# Side chains at an antibody interface with ydhR

Target, the mono-oxygenase ydhR from Palleronia: MHALIRFDTTDADAFLDAYASASERRDQAGLTQLQLWREQGTSAVWGLYDVADREKVAEWLSSETGLRNTLSGTEAHYLGTV

Starting antibody Fv: VH: QVQLQESGPGLVKPSETLSLTCTVSGGVDISRFGHVGWIRQPPGKGLEWIGSIYYSGKSYYNPSLKSRVTISVDTSKNQFSLKMNSMTAADTAVYYCARLWRMKIVTPNQPTYTLLDYWGQGTLVTVSS VL: QSALTQPPSVSGAPGQRVAISCTGSSANIGAGDFVHWYQQLPRTAPKLLIYGNKNRPSGVPDRFSGSQSGTSASLVITGLQPEDEADYFCQSDDRKEERVVFGTGTKVTVL

Predicted structure:
């Protein structure tokens, strides 16, 4: 299944640095990154992923790593192919 | 290291207004912090959520306290504030500020996730003549 | 106002297993909202113990575990130690409002 995740941040560069540092934990959560975008006109960042387990994705997003300190929140959408 | 510290008077007279501040330190700007919440704990009792504020100024209140509570933010000082009017002995408690981190999962059930991952040390406020 | 019910106290001898229930409703835990747990040692602030139903932050021993099923959650302490004597609170969201709801609290006593 696919996940489309919006990362709400006011400092996209700080988020992207923390995001890069979390790559191993992201892999262990079963996320394969397909795309990563910066939203035009805001500082929000969007990621598209192939995911194995929705519960493990939530665990990664909420982990105590530096990632949480770069975000005011997240929103995740789980998608199927039509 | 992110740190939160409550400050304000430890003693308040009945009917007067409590005013507390929560200072964020440790190299994190309020804008990245998102939400701060205020929680209180009467001696020997449980935790009661008072309300929260988003760093942009939008506030949310416990309905039972809403009529006498104001939560505000001062971004220039990295501070959040709590005002509570008409204090009584029943308001004697330890007051905490905490960071609220939120995740929204858009699914048929739409589970929500609010985590209080950083807490201040707390400050005792006694309401006494 | 608390909407999550916990037993007022539980006790065990050192090395034993204790479990703390956290009972909610269809408006919170039963809606699939995540449960977090906090440990409050005497005269200290609450500290995050378990997040997202079952995850331990760095520094929390693996003798602490959490689970969720239906409208309830559970915190289990195995190998109970004297330093585990504390108050424990569960916490979730309330779907009716964008607000935090706490459990009533459980005092763990080590015999």
């Amino acid at each position: 299944m696919h996940a489309l995740i919006r990362f709400d941040t006011t400092d996209a560069d700080a988020f992207l640095d923390a995001y890069a540092s979390a790559s191993e934990r992201r892999d262990q959560a079963g996320l394969t990154q397909l795309q990563l975008w910066r939203e035009q006109g805001t500082s929000a960042v969007w990621g598209l992923y192939d995911v194995a387990d929705r519960e493990k994705v939530a665990e990664w997003l909420s982990s105590e790593t530096g990632l949480r300190n770069t975000l005011s929140g997240t929103e995740a959408h789980y998608l199927g192919t039509v | 290291q992110v740190q939160l510290q409550e400050s304000g008077p430890g003693l308040v007279k009945p009917s007067e207004t409590l005013s507390l501040t929560c200072t964020v330190s440790g190299g994190v700007d309020i804008s990245r912090f998102g939400h701060v919440g205020w929680i209180r704990q009467p001696p020997g009792k449980g935790l009661e959520w008072i309300g929260s504020i988003y760093y942009s100024g939008k506030s949310y209140y416990n309905p039972s306290l809403k009529s006498r509570v104001t939560i505000s933010v001062d971004t220039s000082k990295n501070q959040f504030s709590l005002k509570m009017n008409s204090m009584t002995a029943a308001d004697t408690a330890v007051y905490y500020c905490a960071r609220l981190w939120r995740m929204k999962i858009v699914t048929p059930n739409q589970p929500t996730y609010t985590l209080l991952d950083y807490w201040g040390q707390g400050t005792l406020v006694t309401v006494s003549s | 106002q608390s909407a999550l019910t916990q037993p007022p106290s539980v006790s065990g001898a050192p090395g034993q297993r204790v479990a703390i229930s956290c009972t909610g409703s269809s408006a919170n835990i039963g809606a699939g909202d995540f449960v977090h747990w906090y440990q409050q040692l005497p005269r200290t602030a609450p500290k995050l113990l378990i997040y997202g139903n079952k995850n331990r932050p760095s520094g929390v021993p693996d003798r602490f575990s959490g689970s969720q099923s239906g409208t309830s959650a559970s915190l289990v302490i195995t190998g109970l130690q004297p330093e585990d004597e504390a108050d424990y609170f569960c916490q979730s969201d309330d779907r009716k409002e964008e607000r935090v709801v706490f459990g009533t609290g459980t005092k763990v006593t080590v015999l």

The site combines a helical face (target R54 to T70), a strand (S72 to Y78) and a loop bearing T10 and D11. HC and LC mark the antibody's heavy and light chains, each numbered sequentially, and contact partners belong to the target. None of these antibodies has been made or tested: structures and binding effects are all predictions.

## CDR-H3 along the helix and strand

Next to the starting design, HC Y113N is predicted to bind worse. The tyrosine packs against target S62 and hydrogen-bonds to it. Asparagine may be too short to do the same, but the variant has no reliable pose to check.

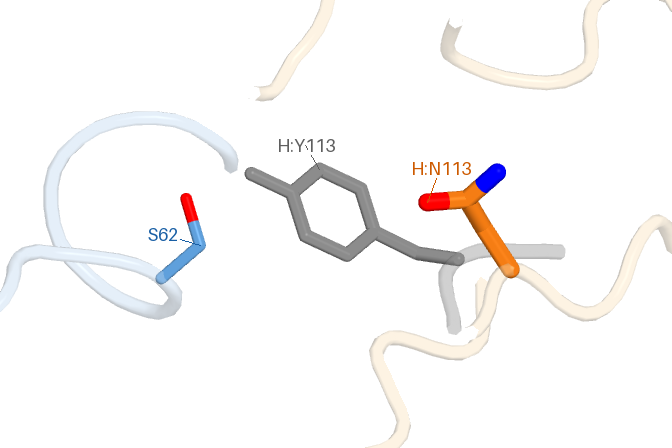
HC Y113N overlaid on the earlier pose near target S62, with the old side chain gray, the new one orange and target residues blue. In every panel, a dashed line is a polar contact in that particular model; the text goes by what most predictions agree on, which may be fewer bonds.

HC K104G + HC D117G shows greatly reduced predicted binding. HC K104 makes backbone hydrogen bonds with target T74 and A76, while HC D117 forms a salt bridge with R68. Glycines remove that charge pair and may loosen the loop, though the pose is uncertain and the two effects cannot be separated.

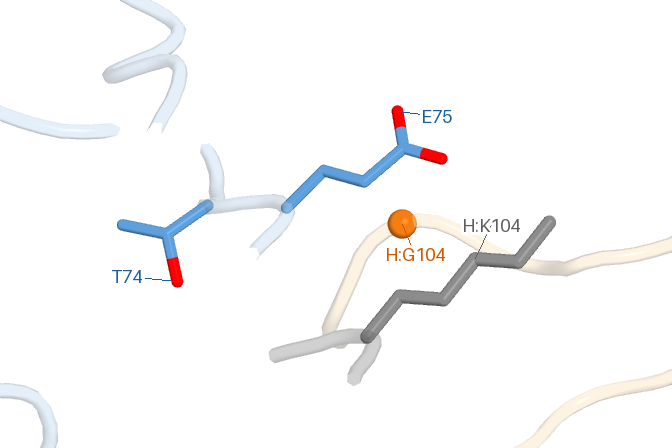
HC K104G overlaid on the earlier pose near target T74 and E75.

In the modelled complex, HC M103L binds about as favorably as the starting design. Leucine keeps methionine's packing on target A58 and L61 and adds T74, with no clear benefit. Methionine stays.

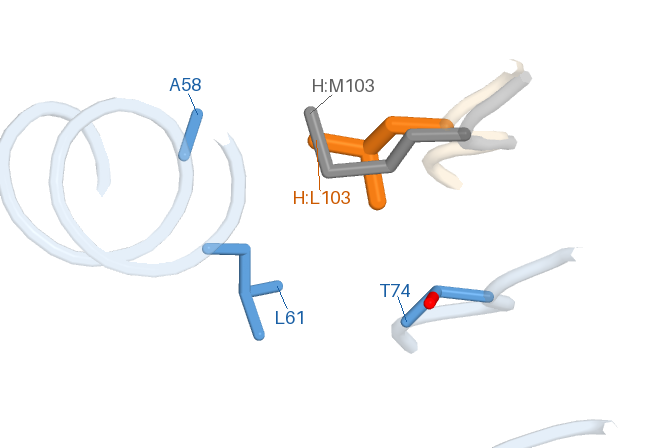
HC M103L beside target A58, L61 and T74.

Computed for HC W101F: tighter binding. Tryptophan packs on target L61, S62 and R68, whereas phenylalanine trades S62 for the nonpolar L71. The smaller ring may fit better between helix and strand, although neighboring contacts also shift. This becomes the working design.

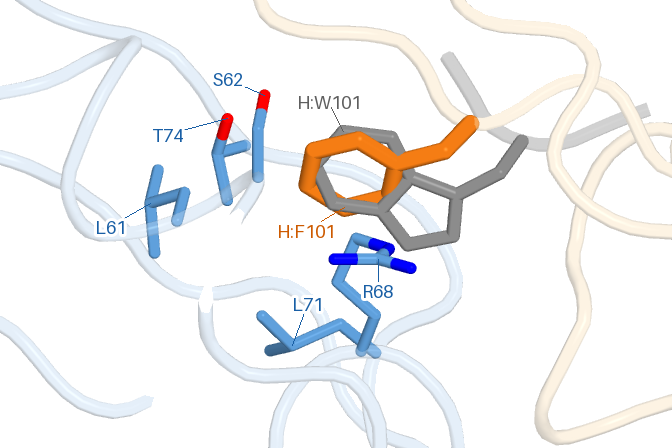
HC W101F among target L61, S62, R68, L71 and T74.

## Around the end of the target helix

Next to the working design, HC Y118D is predicted to bind worse. Tyrosine packs on target N69 and hydrogen-bonds to it. Aspartate keeps no steady contact, probably for lack of reach.

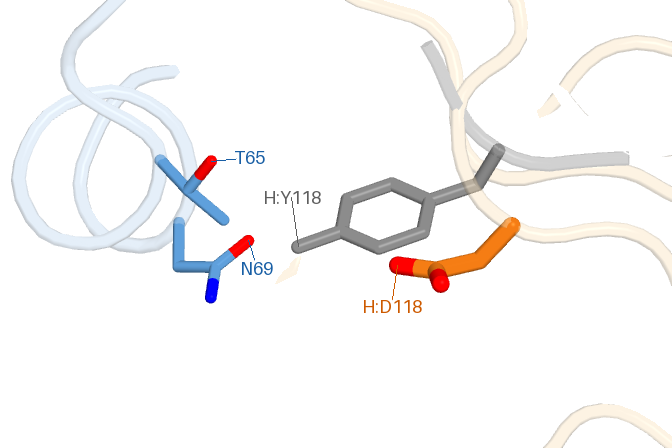
HC Y118D near target T65 and N69.

HC L115R shows much weaker predicted binding. Leucine only grazes target S62, so its loss of contact explains little. A long, charged side chain may be hard to accommodate here, but the resulting pose is unreliable.

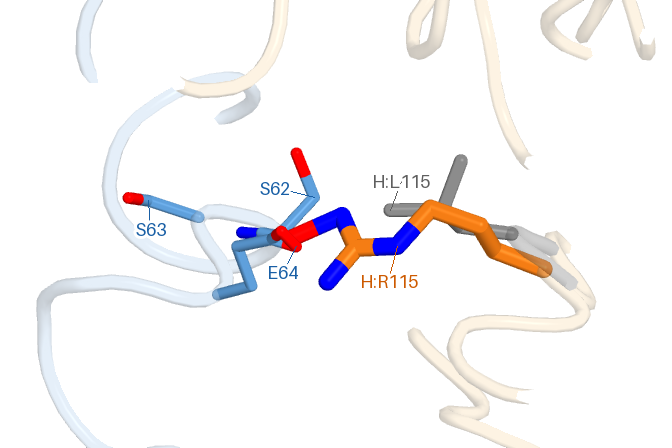
HC L115R near target S62, S63 and E64.

In the model, HC R99V + HC F101S binds far less favorably than the working design. The arginine hydrogen-bonds to the backbone of target R68 and L71, and the ring packs on L61, R68 and L71. Valine's side chain cannot hydrogen-bond and serine offers little nonpolar surface. Either could matter, and no dependable pose emerges.

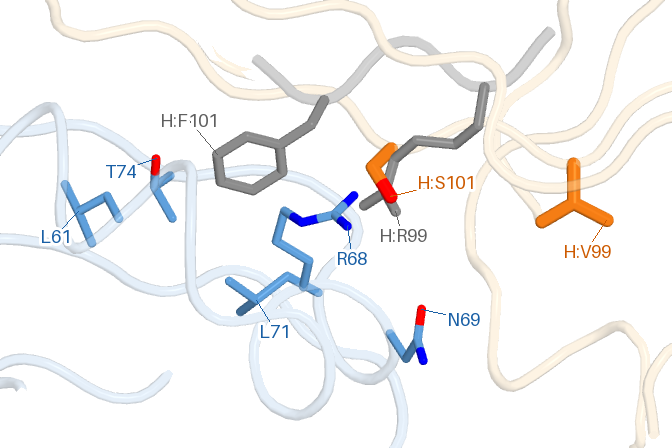
HC R99V + HC F101S near target L61, R68, N69 and L71.

Computed for HC R32D + HC K104I: much weaker binding. HC R32 forms a salt bridge with target D11, packs on T70 and pairs backbones with S72. Aspartate would put like charges together, a plausible cost. However, isoleucine also alters a position that pairs with the target strand, and the pose is uncertain, so neither swap can be singled out.

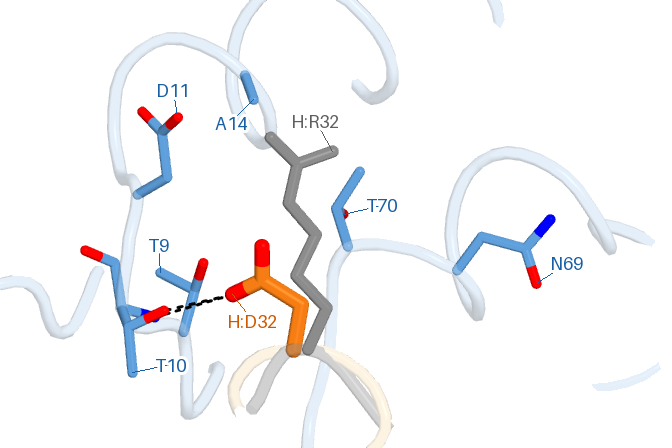
HC R32D near target T10, D11 and T70.

Against the working design, HC Y118F is predicted to bind worse. Phenylalanine keeps the ring but loses the hydrogen bond to target N69, and only brushes T65 and N69. The hydroxyl apparently helps hold the ring against the target.

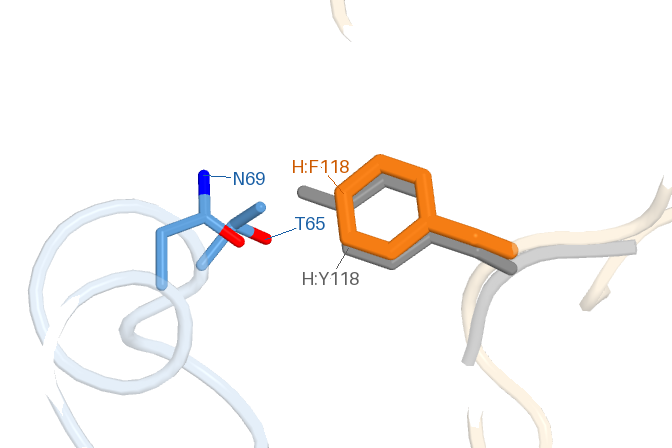
HC Y118F beside target T65 and N69.

## The edges of the interface

HC Y55L shows improved predicted binding. Tyrosine packs on target T10 and S72, while leucine makes no lasting contact. Nearby, HC S31 switches to a backbone hydrogen bond with T10 and HC Y54 loses its bond to S72; farther off, HC M103 regains L61. These changes do not clearly explain the gain. The swap joins the working design.

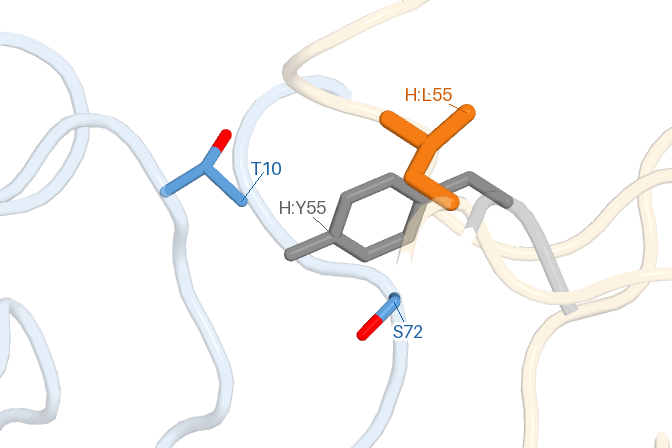
HC Y55L near target T10 and S72.

In the modelled complex, HC P111R + LC F34W binds more favorably than the working design. Neither residue at HC 111 touches the target steadily, and the ring at LC 34 shifts from target E55 and A58 to A58 and E59. HC T107 now pairs backbones with Y78, and HC P108 packs on R54, although HC Y113 loses its hydrogen bond to S62. Longer strand pairing may help, but neither swap can be credited alone. Both are carried forward.

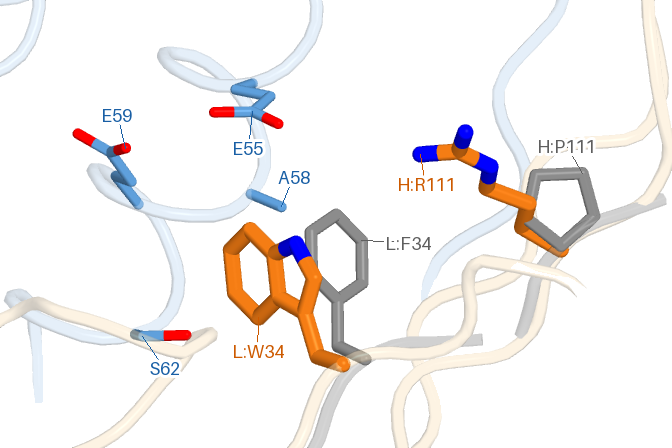
LC F34W + HC P111R, with target E55, A58, E59 and S62.

Computed for HC D29S: weaker binding. Neither side chain has a steady target contact, so the effect is probably indirect. Some contacts appear elsewhere, while packing on target E59, R68 and N69 is reduced, leaving no clear cause.

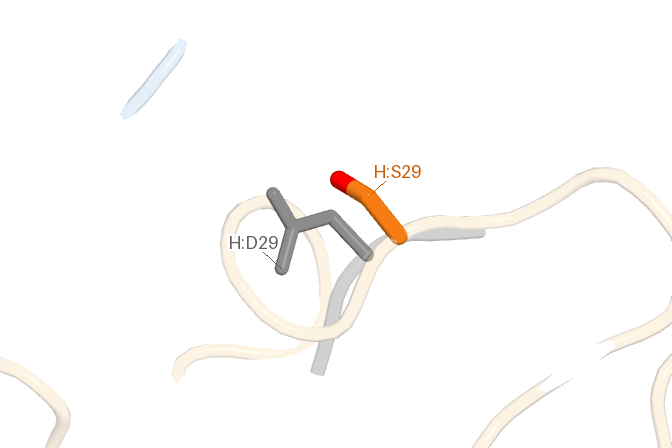
HC D29S, with no target residue close enough to be drawn.

## The helical face and the T10 loop

Next to the current working design, HC M103L is predicted to bind worse. Leucine keeps target A58 and L61 and adds V57 and T74, but HC F101 leaves S72, HC L115 leaves R68 and LC W34 leaves E59. The swap was neutral earlier, so its effect seems to depend on the surrounding residues.

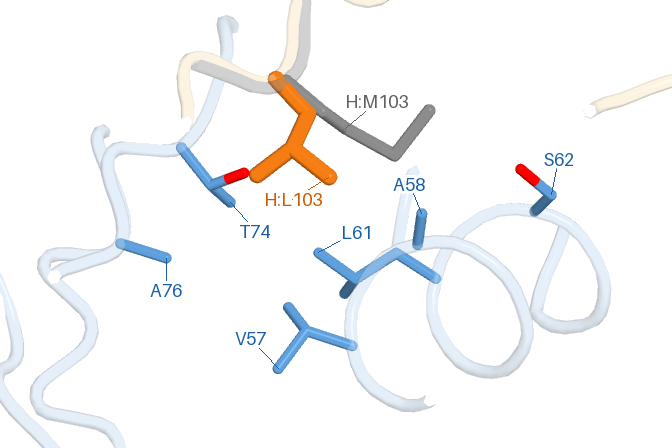
HC M103L among target V57, A58, L61 and T74.

HC S31R shows reduced predicted binding. Serine now makes only slight contact with target T10, and the arginine variant forms a backbone hydrogen bond to it. The contacts do not account for the decline.

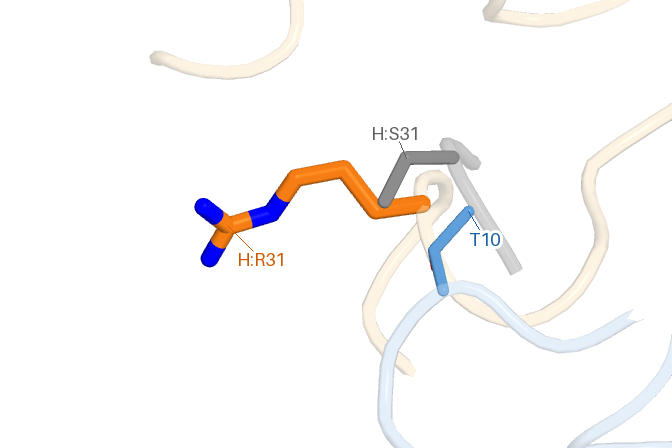
HC S31R beside target T10.

In the model, HC L115D binds far less favorably than the working design. Leucine by now packs on target R68, and aspartate replaces that with a salt bridge, while HC R32 loses its bridge to D11. Since arginine also fares badly here, the position seems to prefer nonpolar packing to either charge, perhaps because shedding water is costly.

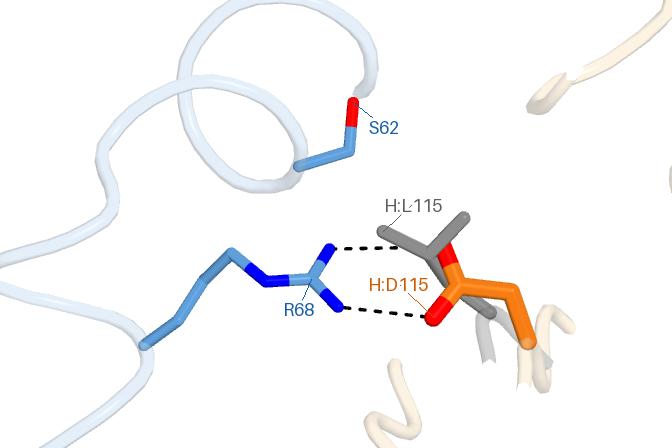
HC L115D near target S62 and R68.

Computed for HC Y118R: much weaker binding. Arginine loses both the packing and the hydrogen bond at target N69 and just grazes T65. Of the residues tried here, only tyrosine offers both a ring and a polar tip, which may explain the preference.

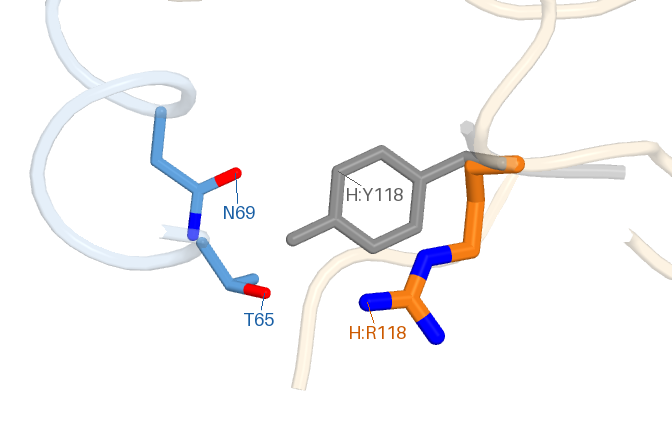
HC Y118R near target T65 and N69.

## What the target asks of a binder

The best design carries HC Y55L + HC W101F + HC P111R + LC F34W. It has a confidently modelled interface and is predicted to bind far better than the start.

Its sequence: VH: QVQLQESGPGLVKPSETLSLTCTVSGGVDISRFGHVGWIRQPPGKGLEWIGSIYLSGKSYYNPSLKSRVTISVDTSKNQFSLKMNSMTAADTAVYYCARLFRMKIVTPNQRTYTLLDYWGQGTLVTVSS VL: QSALTQPPSVSGAPGQRVAISCTGSSANIGAGDWVHWYQQLPRTAPKLLIYGNKNRPSGVPDRFSGSQSGTSASLVITGLQPEDEADYFCQSDDRKEERVVFGTGTKVTVL

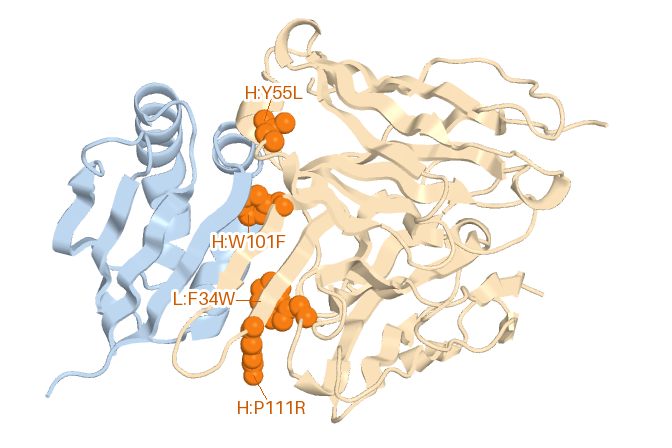
The final complex, with the target pale blue, the binder pale orange and side chains that differ from the start as orange spheres.

The predictions favor a CDR-H3 that pairs backbones with target T74, A76 and Y78 through HC R102, K104, V106 and T107. Against the helix, they favor nonpolar side chains: phenylalanine at HC 101, methionine at HC 103 and leucine at HC 115. Tyrosine is preferred at HC 118, facing N69, and outperforms asparagine at HC 113.

The best model also keeps salt bridges from HC R32 to target D11, HC D117 to R68, and LC K54 to E55 and E59, plus hydrogen bonds from HC R99 to the target backbone, though none is tested alone. At the edges, the predictions favor leucine at HC 55, the pair HC R111 and LC W34, and keeping HC D29 and S31.

They argue against charge at HC 115 or 118, losing the hydroxyl at HC 118, and putting glycines at both HC 104 and 117. An added contact, even a salt bridge, is not enough by itself to improve predicted binding.